Biochemist: The target is an SRPBCC domain-containing protein from Actinomycetes. What is its binding site like?

Structural biologist: It spans strands, loops and helices, mixing hydrophobic side chains with polar groups. All the structures and binding outcomes here are computed, not measured.

Biochemist: The target sequence is MSSKGYDYSITRTLDAPVDKVWNAWTKNDEYGKWAHAEEVELDVRPGGEWRSVMVIPGGARVPLTGTYTEVVPKERLVLGMNVPGSDEPALMAADFVAEGNKTKITLSQTFDTAEDRDQAEQGSNMLLDGLTAYLAEN

The starting design, an 83-residue minibinder, is PSEEEELIDEILWRVIVGSGNPFGILQNPEMLIDAVRRAGDEPFRPLGLTAEEVAEALRRADRNPDRTLLEEIEDIRRERARR

Predicted starting complex, target first:
Amino acid sequence: MSSKGYDYSITRTLDAPVDKVWNAWTKNDEYGKWAHAEEVELDVRPGGEWRSVMVIPGGARVPLTGTYTEVVPKERLVLGMNVPGSDEPALMAADFVAEGNKTKITLSQTFDTAEDRDQAEQGSNMLLDGLTAYLAEN
Amino acid sequence: PSEEEELIDEILWRVIVGSGNPFGILQNPEMLIDAVRRAGDEPFRPLGLTAEEVAEALRRADRNPDRTLLEEIEDIRRERARR
Repeated sequence: MSSKGYDYSITRTLDAPVDKVWNAWTKNDEYGKWAHAEEVELDVRPGGEWRSVMVIPGGARVPLTGTYTEVVPKERLVLGMNVPGSDEPALMAADFVAEGNKTKITLSQTFDTAEDRDQAEQGSNMLLDGLTAYLAEN
Repeated sequence: PSEEEELIDEILWRVIVGSGNPFGILQNPEMLIDAVRRAGDEPFRPLGLTAEEVAEALRRADRNPDRTLLEEIEDIRRERARR
């Protein structure tokens, strides 16, 4: 019997048109600026690979890799992340809804425990704070 | 990068990606420290360090961005050897 899923769903209205928000997520020269990632390579299509490098305090480098499991231009992006010791990718879904010159974005994930869900929700709120600031300046 | 720096990177990769929340970890050193503590000592055995020692090294590196994580680890090793 599988455990119950613990999910989060965070929705924000971004003061930018959907084309701009989509580009921030999908362009190599944009994604890293707000997600704080280096060596960004994104093949944004179903089954396409993505990779980046996180640089953490003290300069250690952590590669993140995966594939896009769903790509619906300007509407939906699902990133699958390769996880050590697991055949199943970790999934994060981003849904985009155009609202005139603004965009409603929803990030969601599901976890096996509430603790992991709460921690991830906190991190995704911070990620969205970075995106909001990036869009305000660009 | 040195052989030990590569080992540090690989160990942190396993801990951070295994936590399921790498995106938030980059934005908040406290979340990285929490992930290291939750991982326990086992992943850090090849470095000869406990999870708490790695967490402290990360905290020091966050407070002093001109120093590398390896430099902070070496400081902690020297402090431990004095005891």

What consequence does M31L/L58M have for binding?

Structural biologist: Essentially none is predicted, so the start remains the working design. In the binder's second helix, Met31 packs against the target's Gln119 and Gly123, whereas Leu31 meets Gln122 and Met126, apparently an even trade. Binder residue 58 only grazes the target either way.

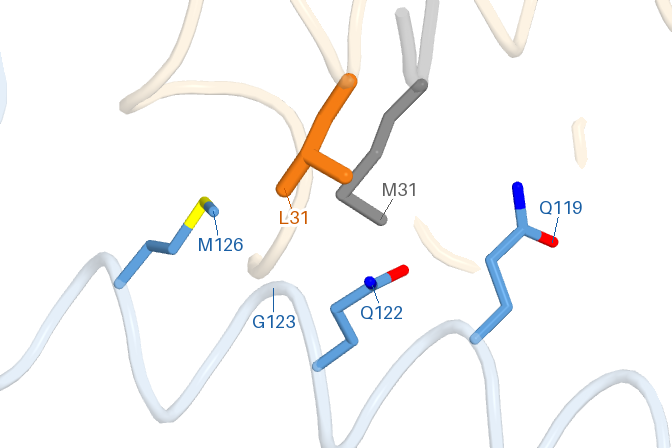
M31L beside target Gln119, Gln122, Gly123 and Met126, with the old side chain gray, the new one orange and target residues blue. Only one of the repeated predictions is pictured each time, with dashes for its possible hydrogen bonds; only those that persist from model to model count as bonds in the text.

Biochemist: Does V17L/L58N favour or disfavour binding?

Structural biologist: It strongly disfavours predicted binding. Val17, in the binder's first helix, rests on target Pro84, but the variant has no reliable pose to inspect. Leucine may crowd that spot, or polar asparagine may unsettle the binder's fourth helix.

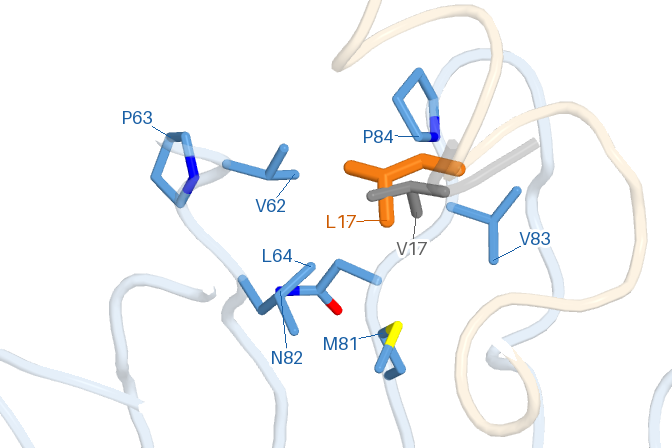
V17L near target Val62, Leu64, Met81 and Pro84.

Biochemist: Would you keep A35L or drop it?

Structural biologist: Keep it; predicted binding improves, making this the working design. Ala35, in the binder's second helix, hardly reaches target Gln119, while leucine packs against it, probably covering exposed surface. Elsewhere, binder Val17 gains contact with target Met81, and binder Asn21 hydrogen-bonds to target Tyr8.

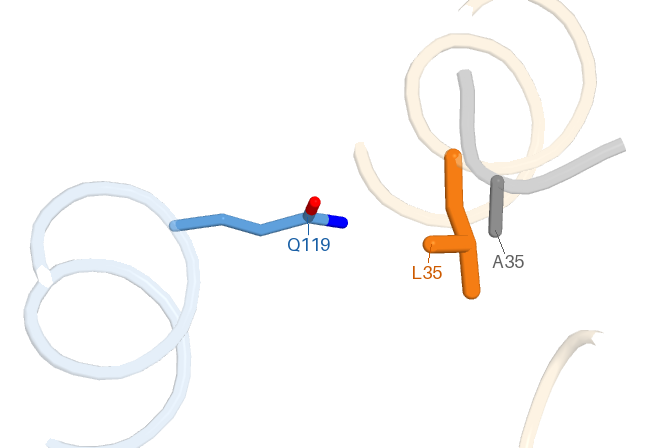
A35L beside target Gln119.

Biochemist: What does Q27V do to binding?

Structural biologist: It weakens it in the prediction. Gln27, in the loop after the binder's first helix, hydrogen-bonds to the backbone of target Trp34 and packs against Met126. Valine touches His36 instead, and binder Gly20 loses its backbone hydrogen bond to target Gln109. A side chain branched so near the backbone may distort this loop.

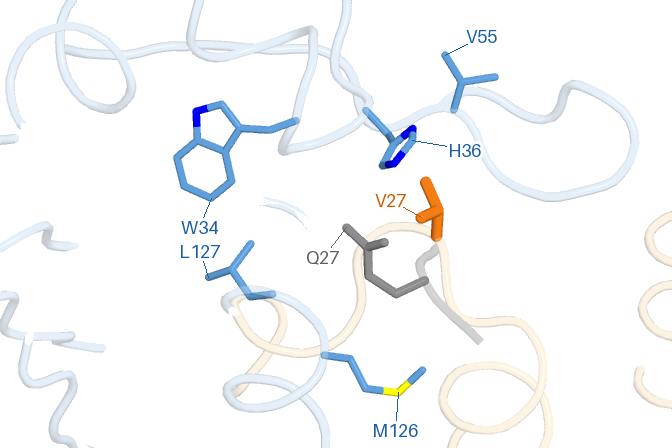
Q27V among target Trp34, His36, Met126 and Leu127.

Biochemist: Comment on whether L12P favours binding.

Structural biologist: It is predicted to disfavour it. Binder Leu12 lies against target Ile56, whereas proline makes no lasting contact, and neighbouring Trp13 loses its hold on target Pro63. Proline lacks a backbone NH, so it probably disturbs the first helix too.

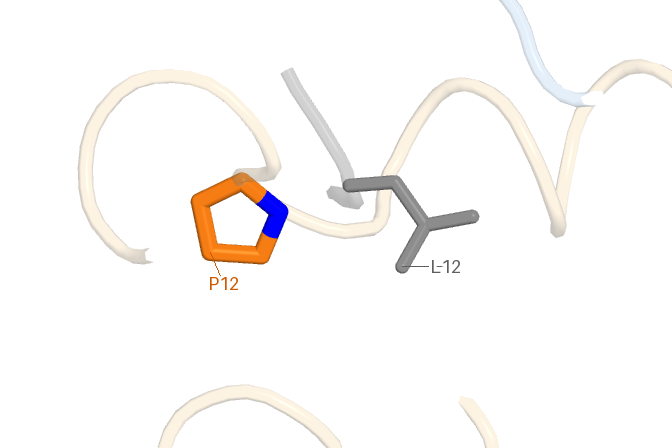
L12P, with the old binder laid onto the new pose and no target residue close enough to draw.

Biochemist: Keep or drop G24W?

Structural biologist: Drop it; modelled binding suffers. Gly24, in the binder's loop, skims target Gly123 and Met126. Tryptophan packs on Gly123, but the loop loses hydrogen bonds to target Gln109 and Tyr8, and binder Phe23 leaves target Leu127. The large ring seems to displace its neighbours.

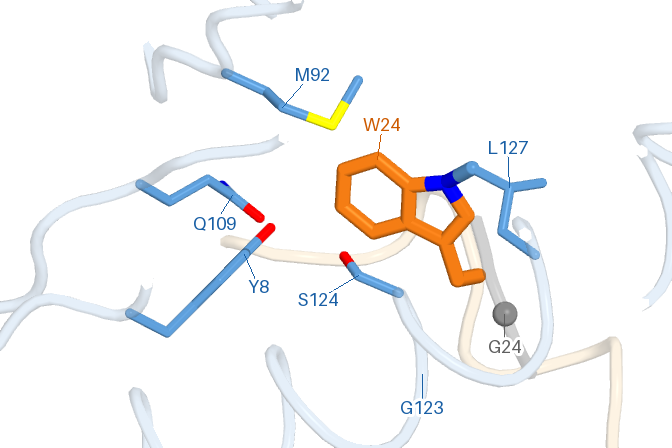
G24W near target Tyr8, Gln109, Gly123 and Leu127.

Biochemist: What consequence does P22L have?

Structural biologist: Predicted binding becomes weaker. Both residues pack against target Leu64 and Met81, so the local contacts don't explain it. Proline's rigidity may shape the binder's loop, since without it Gly20 loses its hydrogen bond to target Gln109.

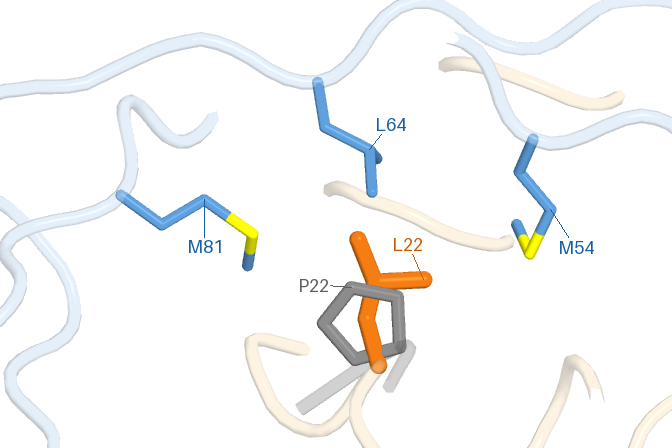
P22L beside target Met54, Leu64 and Met81.

Biochemist: Does L69W favour or disfavour binding?

Structural biologist: Neither, by the prediction, so Leu69 stays. In the binder's fifth helix, both residues pack on target Gly58 and make a backbone-to-backbone hydrogen bond with it. Tryptophan adds a hydrogen bond to the backbone of target Pro57, perhaps offset by losses such as binder Ile16's contact with target Val62.

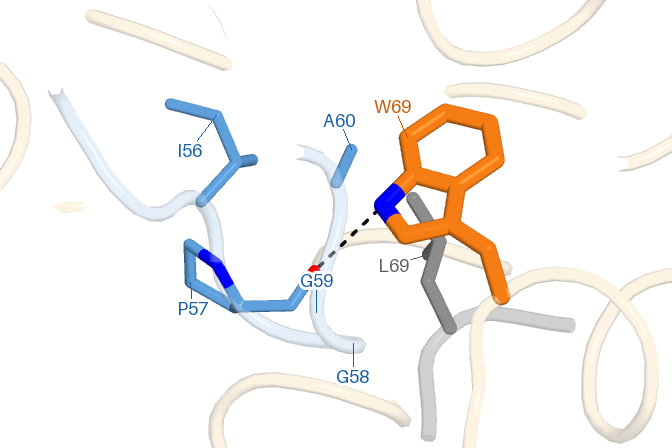
L69W beside target Ile56, Pro57 and Gly58.

Biochemist: Would you keep V17W/M31L?

Structural biologist: No; predicted binding suffers badly. Binder Val17 sits against target Met81 and Pro84, and binder Met31 against Gln122, Gly123 and Met126, but the variant finds no trustworthy pose. Leu31 was tolerated in an earlier pair, so I suspect tryptophan's bulk, though it isn't isolated here.

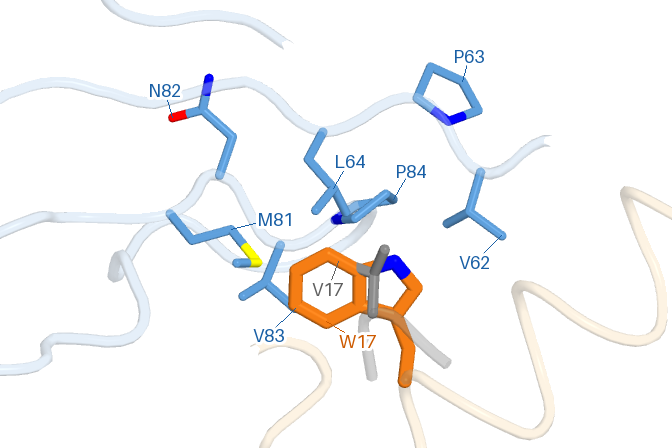
V17W near target Leu64, Met81, Val83 and Pro84.

Biochemist: How does V17M/D62E affect binding?

Structural biologist: Binding is expected to weaken. Met17 keeps valine's partners and adds target Leu64, while residue 62, in the binder's fourth helix, stays on target Pro57. However, binder Leu35 leaves target Gln119, and binder Asn21 loses target Tyr8. The longer methionine may shift the binder, though either replacement could be responsible.

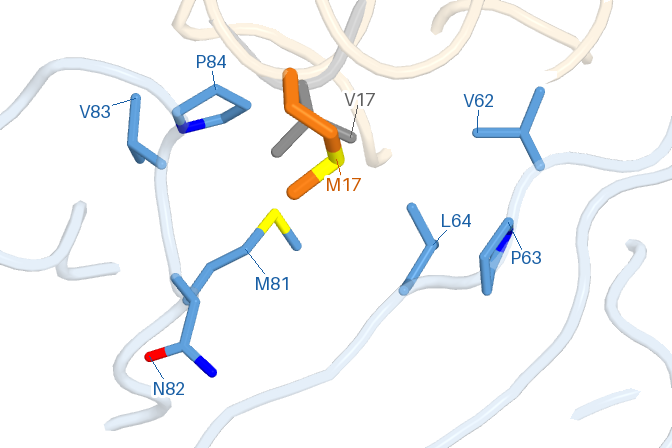
V17M near target Leu64, Met81 and Pro84.

Biochemist: Is W13L favourable or unfavourable?

Structural biologist: Unfavourable, in the prediction. Trp13, in the binder's first helix, covers target Val62, Pro63 and Pro84 and hydrogen-bonds to the Pro63 backbone. Leucine retains only Val62. Aromatic rings pack well against prolines, which probably suits this patch.

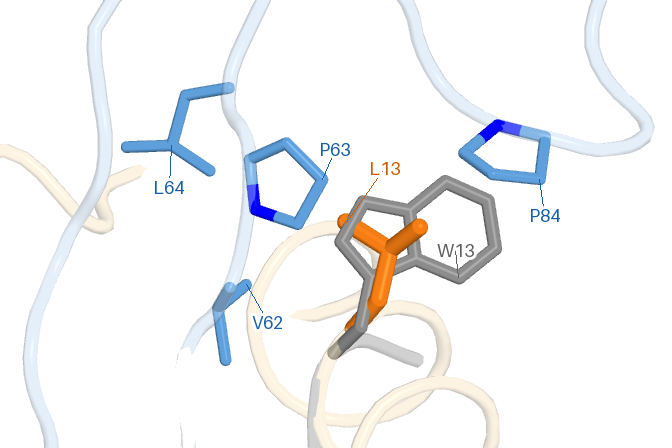
W13L beside target Val62, Pro63, Leu64 and Pro84.

Biochemist: Keep or drop D9E/V17A?

Structural biologist: Keep it; computed binding improves, and both replacements join Leu35 in the working design. In the binder's first helix, Asp9 packs only on target Ala60, while the longer Glu9 also meets Arg61 and hydrogen-bonds to its backbone. Ala17 gives up target Met81 but keeps Pro84. Extra reach, reduced crowding or both could explain the gain.

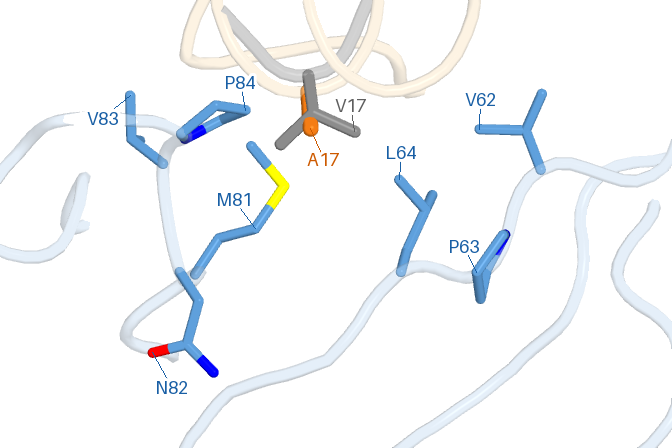
V17A near target Leu64, Met81 and Pro84.

Biochemist: What consequence does L12M have?

Structural biologist: Predicted binding becomes stronger, so Met12 enters the working design. It packs on target Ile56 just as leucine does, so the contacts offer no clear explanation. A flexible, unbranched side chain may simply fit better.

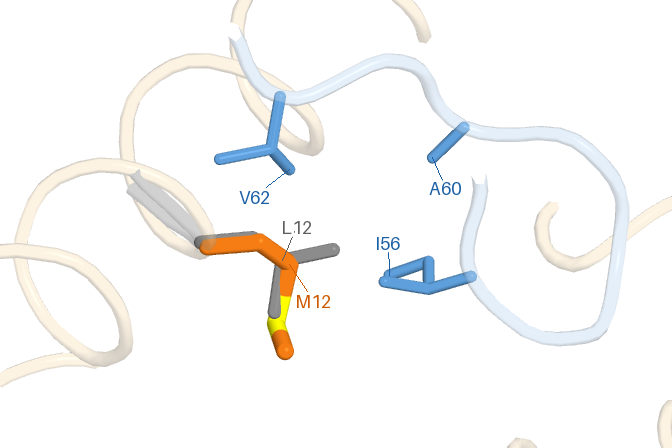
L12M beside target Ile56, Ala60 and Val62.

Biochemist: Does R67F favour or disfavour binding?

Structural biologist: It is predicted to do neither, and Arg67 stays. This binder loop position only brushes target Gly58 with either residue, so the ring apparently has little to pack against.

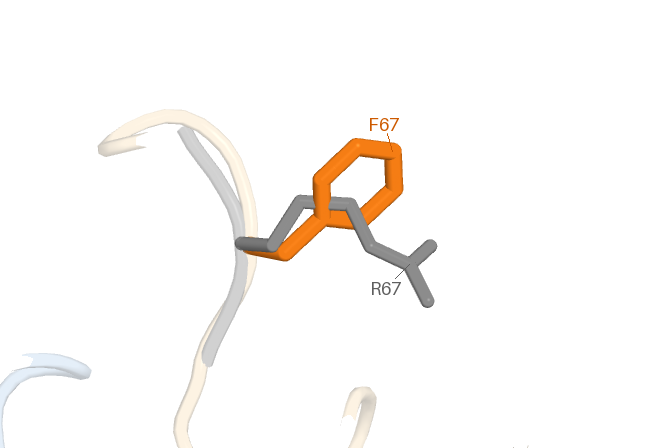
R67F, with no target residue close enough to draw.

Biochemist: Would you keep L26I/L32M?

Structural biologist: I would drop it; modelled binding suffers. Leu26, in the binder's loop, contacts target His36, Met54 and Val55. Isoleucine loses Val55, and neighbouring Gln27 loses its hydrogen bond to target Trp34. In the second helix, Met32 keeps leucine's contact with target Ile56 and adds Pro57. Altered branching in the loop may be the cost, but the replacements aren't separated.

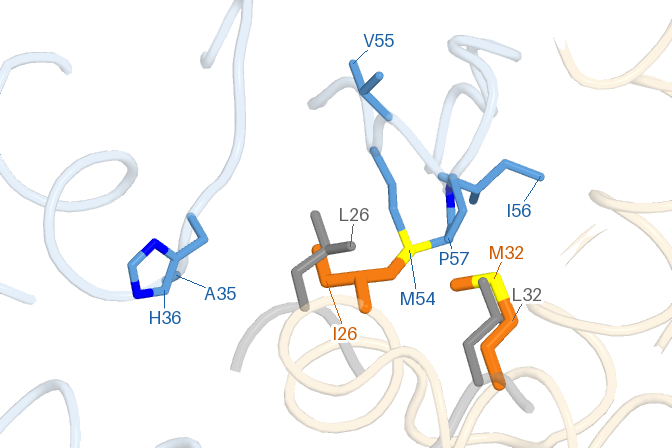
L26I/L32M near target His36, Met54, Val55, Ile56 and Pro57.

Biochemist: What does W13Y/Q27A do to binding?

Structural biologist: Predicted binding hardly changes, so the working design stands. Binder Tyr13 covers target Val62, Pro63 and Pro84 without tryptophan's hydrogen bond. Binder Ala27 gives up glutamine's bond to target Trp34 and its packing on Met126 and Leu127. Neither bond looks essential, which suggests that Leu13 lacked a ring and Val27 had an awkward shape.

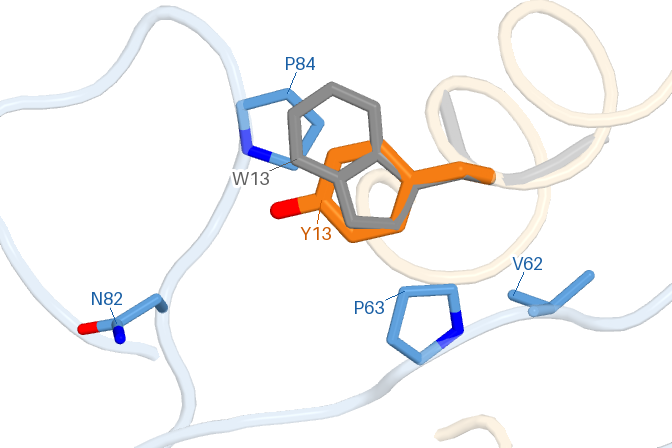
W13Y beside target Val62, Pro63 and Pro84.

Biochemist: Comment on whether I16E/G20P favours binding.

Structural biologist: It heavily disfavours predicted binding. Ile16, in the binder's first helix, packs on target Met54 and Val62, while glutamate merely grazes Ile56. Pro20 meets target Asp116 and Gln119 but loses glycine's backbone hydrogen bond to Gln109, and binder Asn21 loses its bonds to target Tyr8 and Gln109. A charge on a hydrophobic patch and a constrained loop backbone could each contribute.

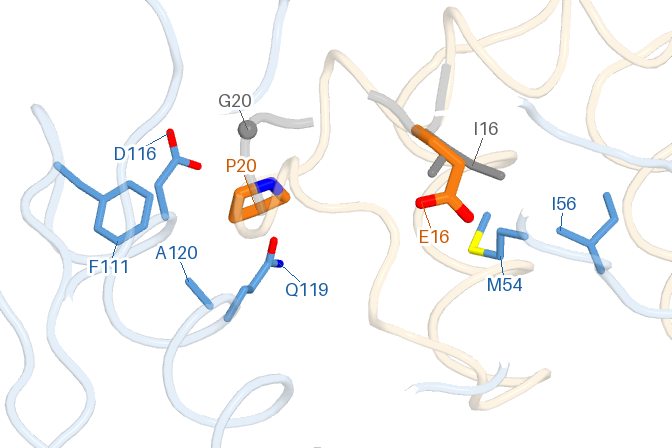
I16E/G20P near target Met54, Ile56, Asp116 and Gln119, with the old binder laid onto the new pose.

Biochemist: Keep or drop E9N?

Structural biologist: Drop it; binding is expected to suffer. Asparagine preserves the packing on target Ala60 and Arg61 and the hydrogen bond to the Arg61 backbone, so those contacts don't explain it. Losing a negative charge near that arginine might.

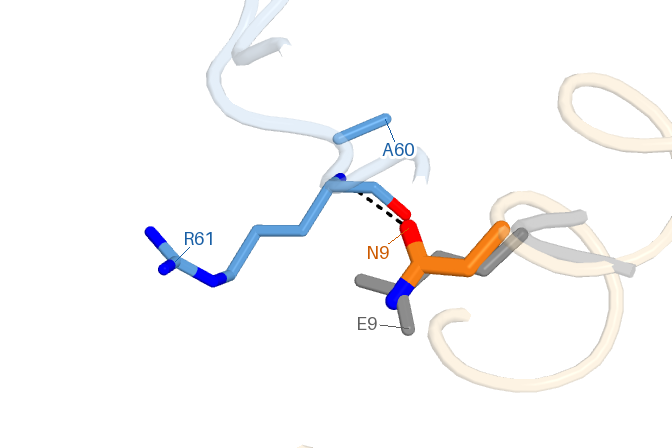
E9N beside target Ala60 and Arg61.

Biochemist: What consequence does A17I have?

Structural biologist: Predicted binding becomes much weaker. Binder Ala17 touches just target Pro84, while isoleucine also meets Leu64, Met81 and Val83. Those extra contacts probably reflect crowding. This replacement stands alone, and it agrees with the poorer designs carrying leucine, methionine or tryptophan here.

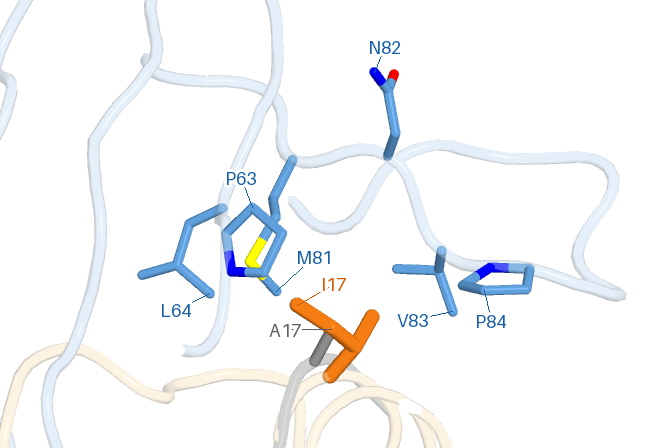
A17I among target Leu64, Met81, Val83 and Pro84.

Biochemist: Which design is best overall?

Structural biologist: The one carrying D9E/L12M/V17A/A35L, with a confidently modelled interface and far better predicted binding than the start. Its sequence is PSEEEELIEEIMWRVIAGSGNPFGILQNPEMLIDLVRRAGDEPFRPLGLTAEEVAEALRRADRNPDRTLLEEIEDIRRERARR

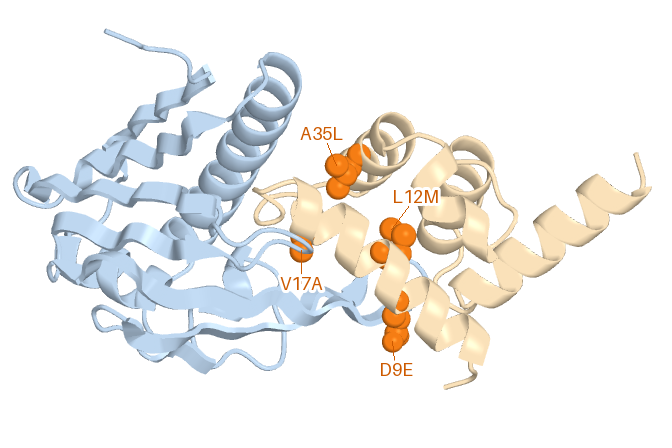
The whole final complex, with the target pale blue, the binder pale orange and the side chains that differ from the start as orange spheres.

Biochemist: So what does this target want from a binder?

Structural biologist: Along the binder's first helix, the predictions favour glutamate at 9 beside target Arg61, methionine at 12 on Ile56, an aromatic ring at 13 over Val62 and Pro84, hydrophobic isoleucine at 16 on Met54, and a small residue at 17.

In the binder's loop, they favour retaining Gly20 and Asn21 for hydrogen bonds to target Gln109 and Tyr8, Pro22, Phe23 and Leu26 for hydrophobic packing, and compact Gly24. Leucine at binder position 35 adds useful packing on target Gln119, whereas aromatic rings at 67 or 69 bring no predicted gain.

They argue against proline at binder position 12, valine at 27, the Glu16/Pro20 pair and, above all, bulk at 17, where touching more of the target goes with weaker predicted binding.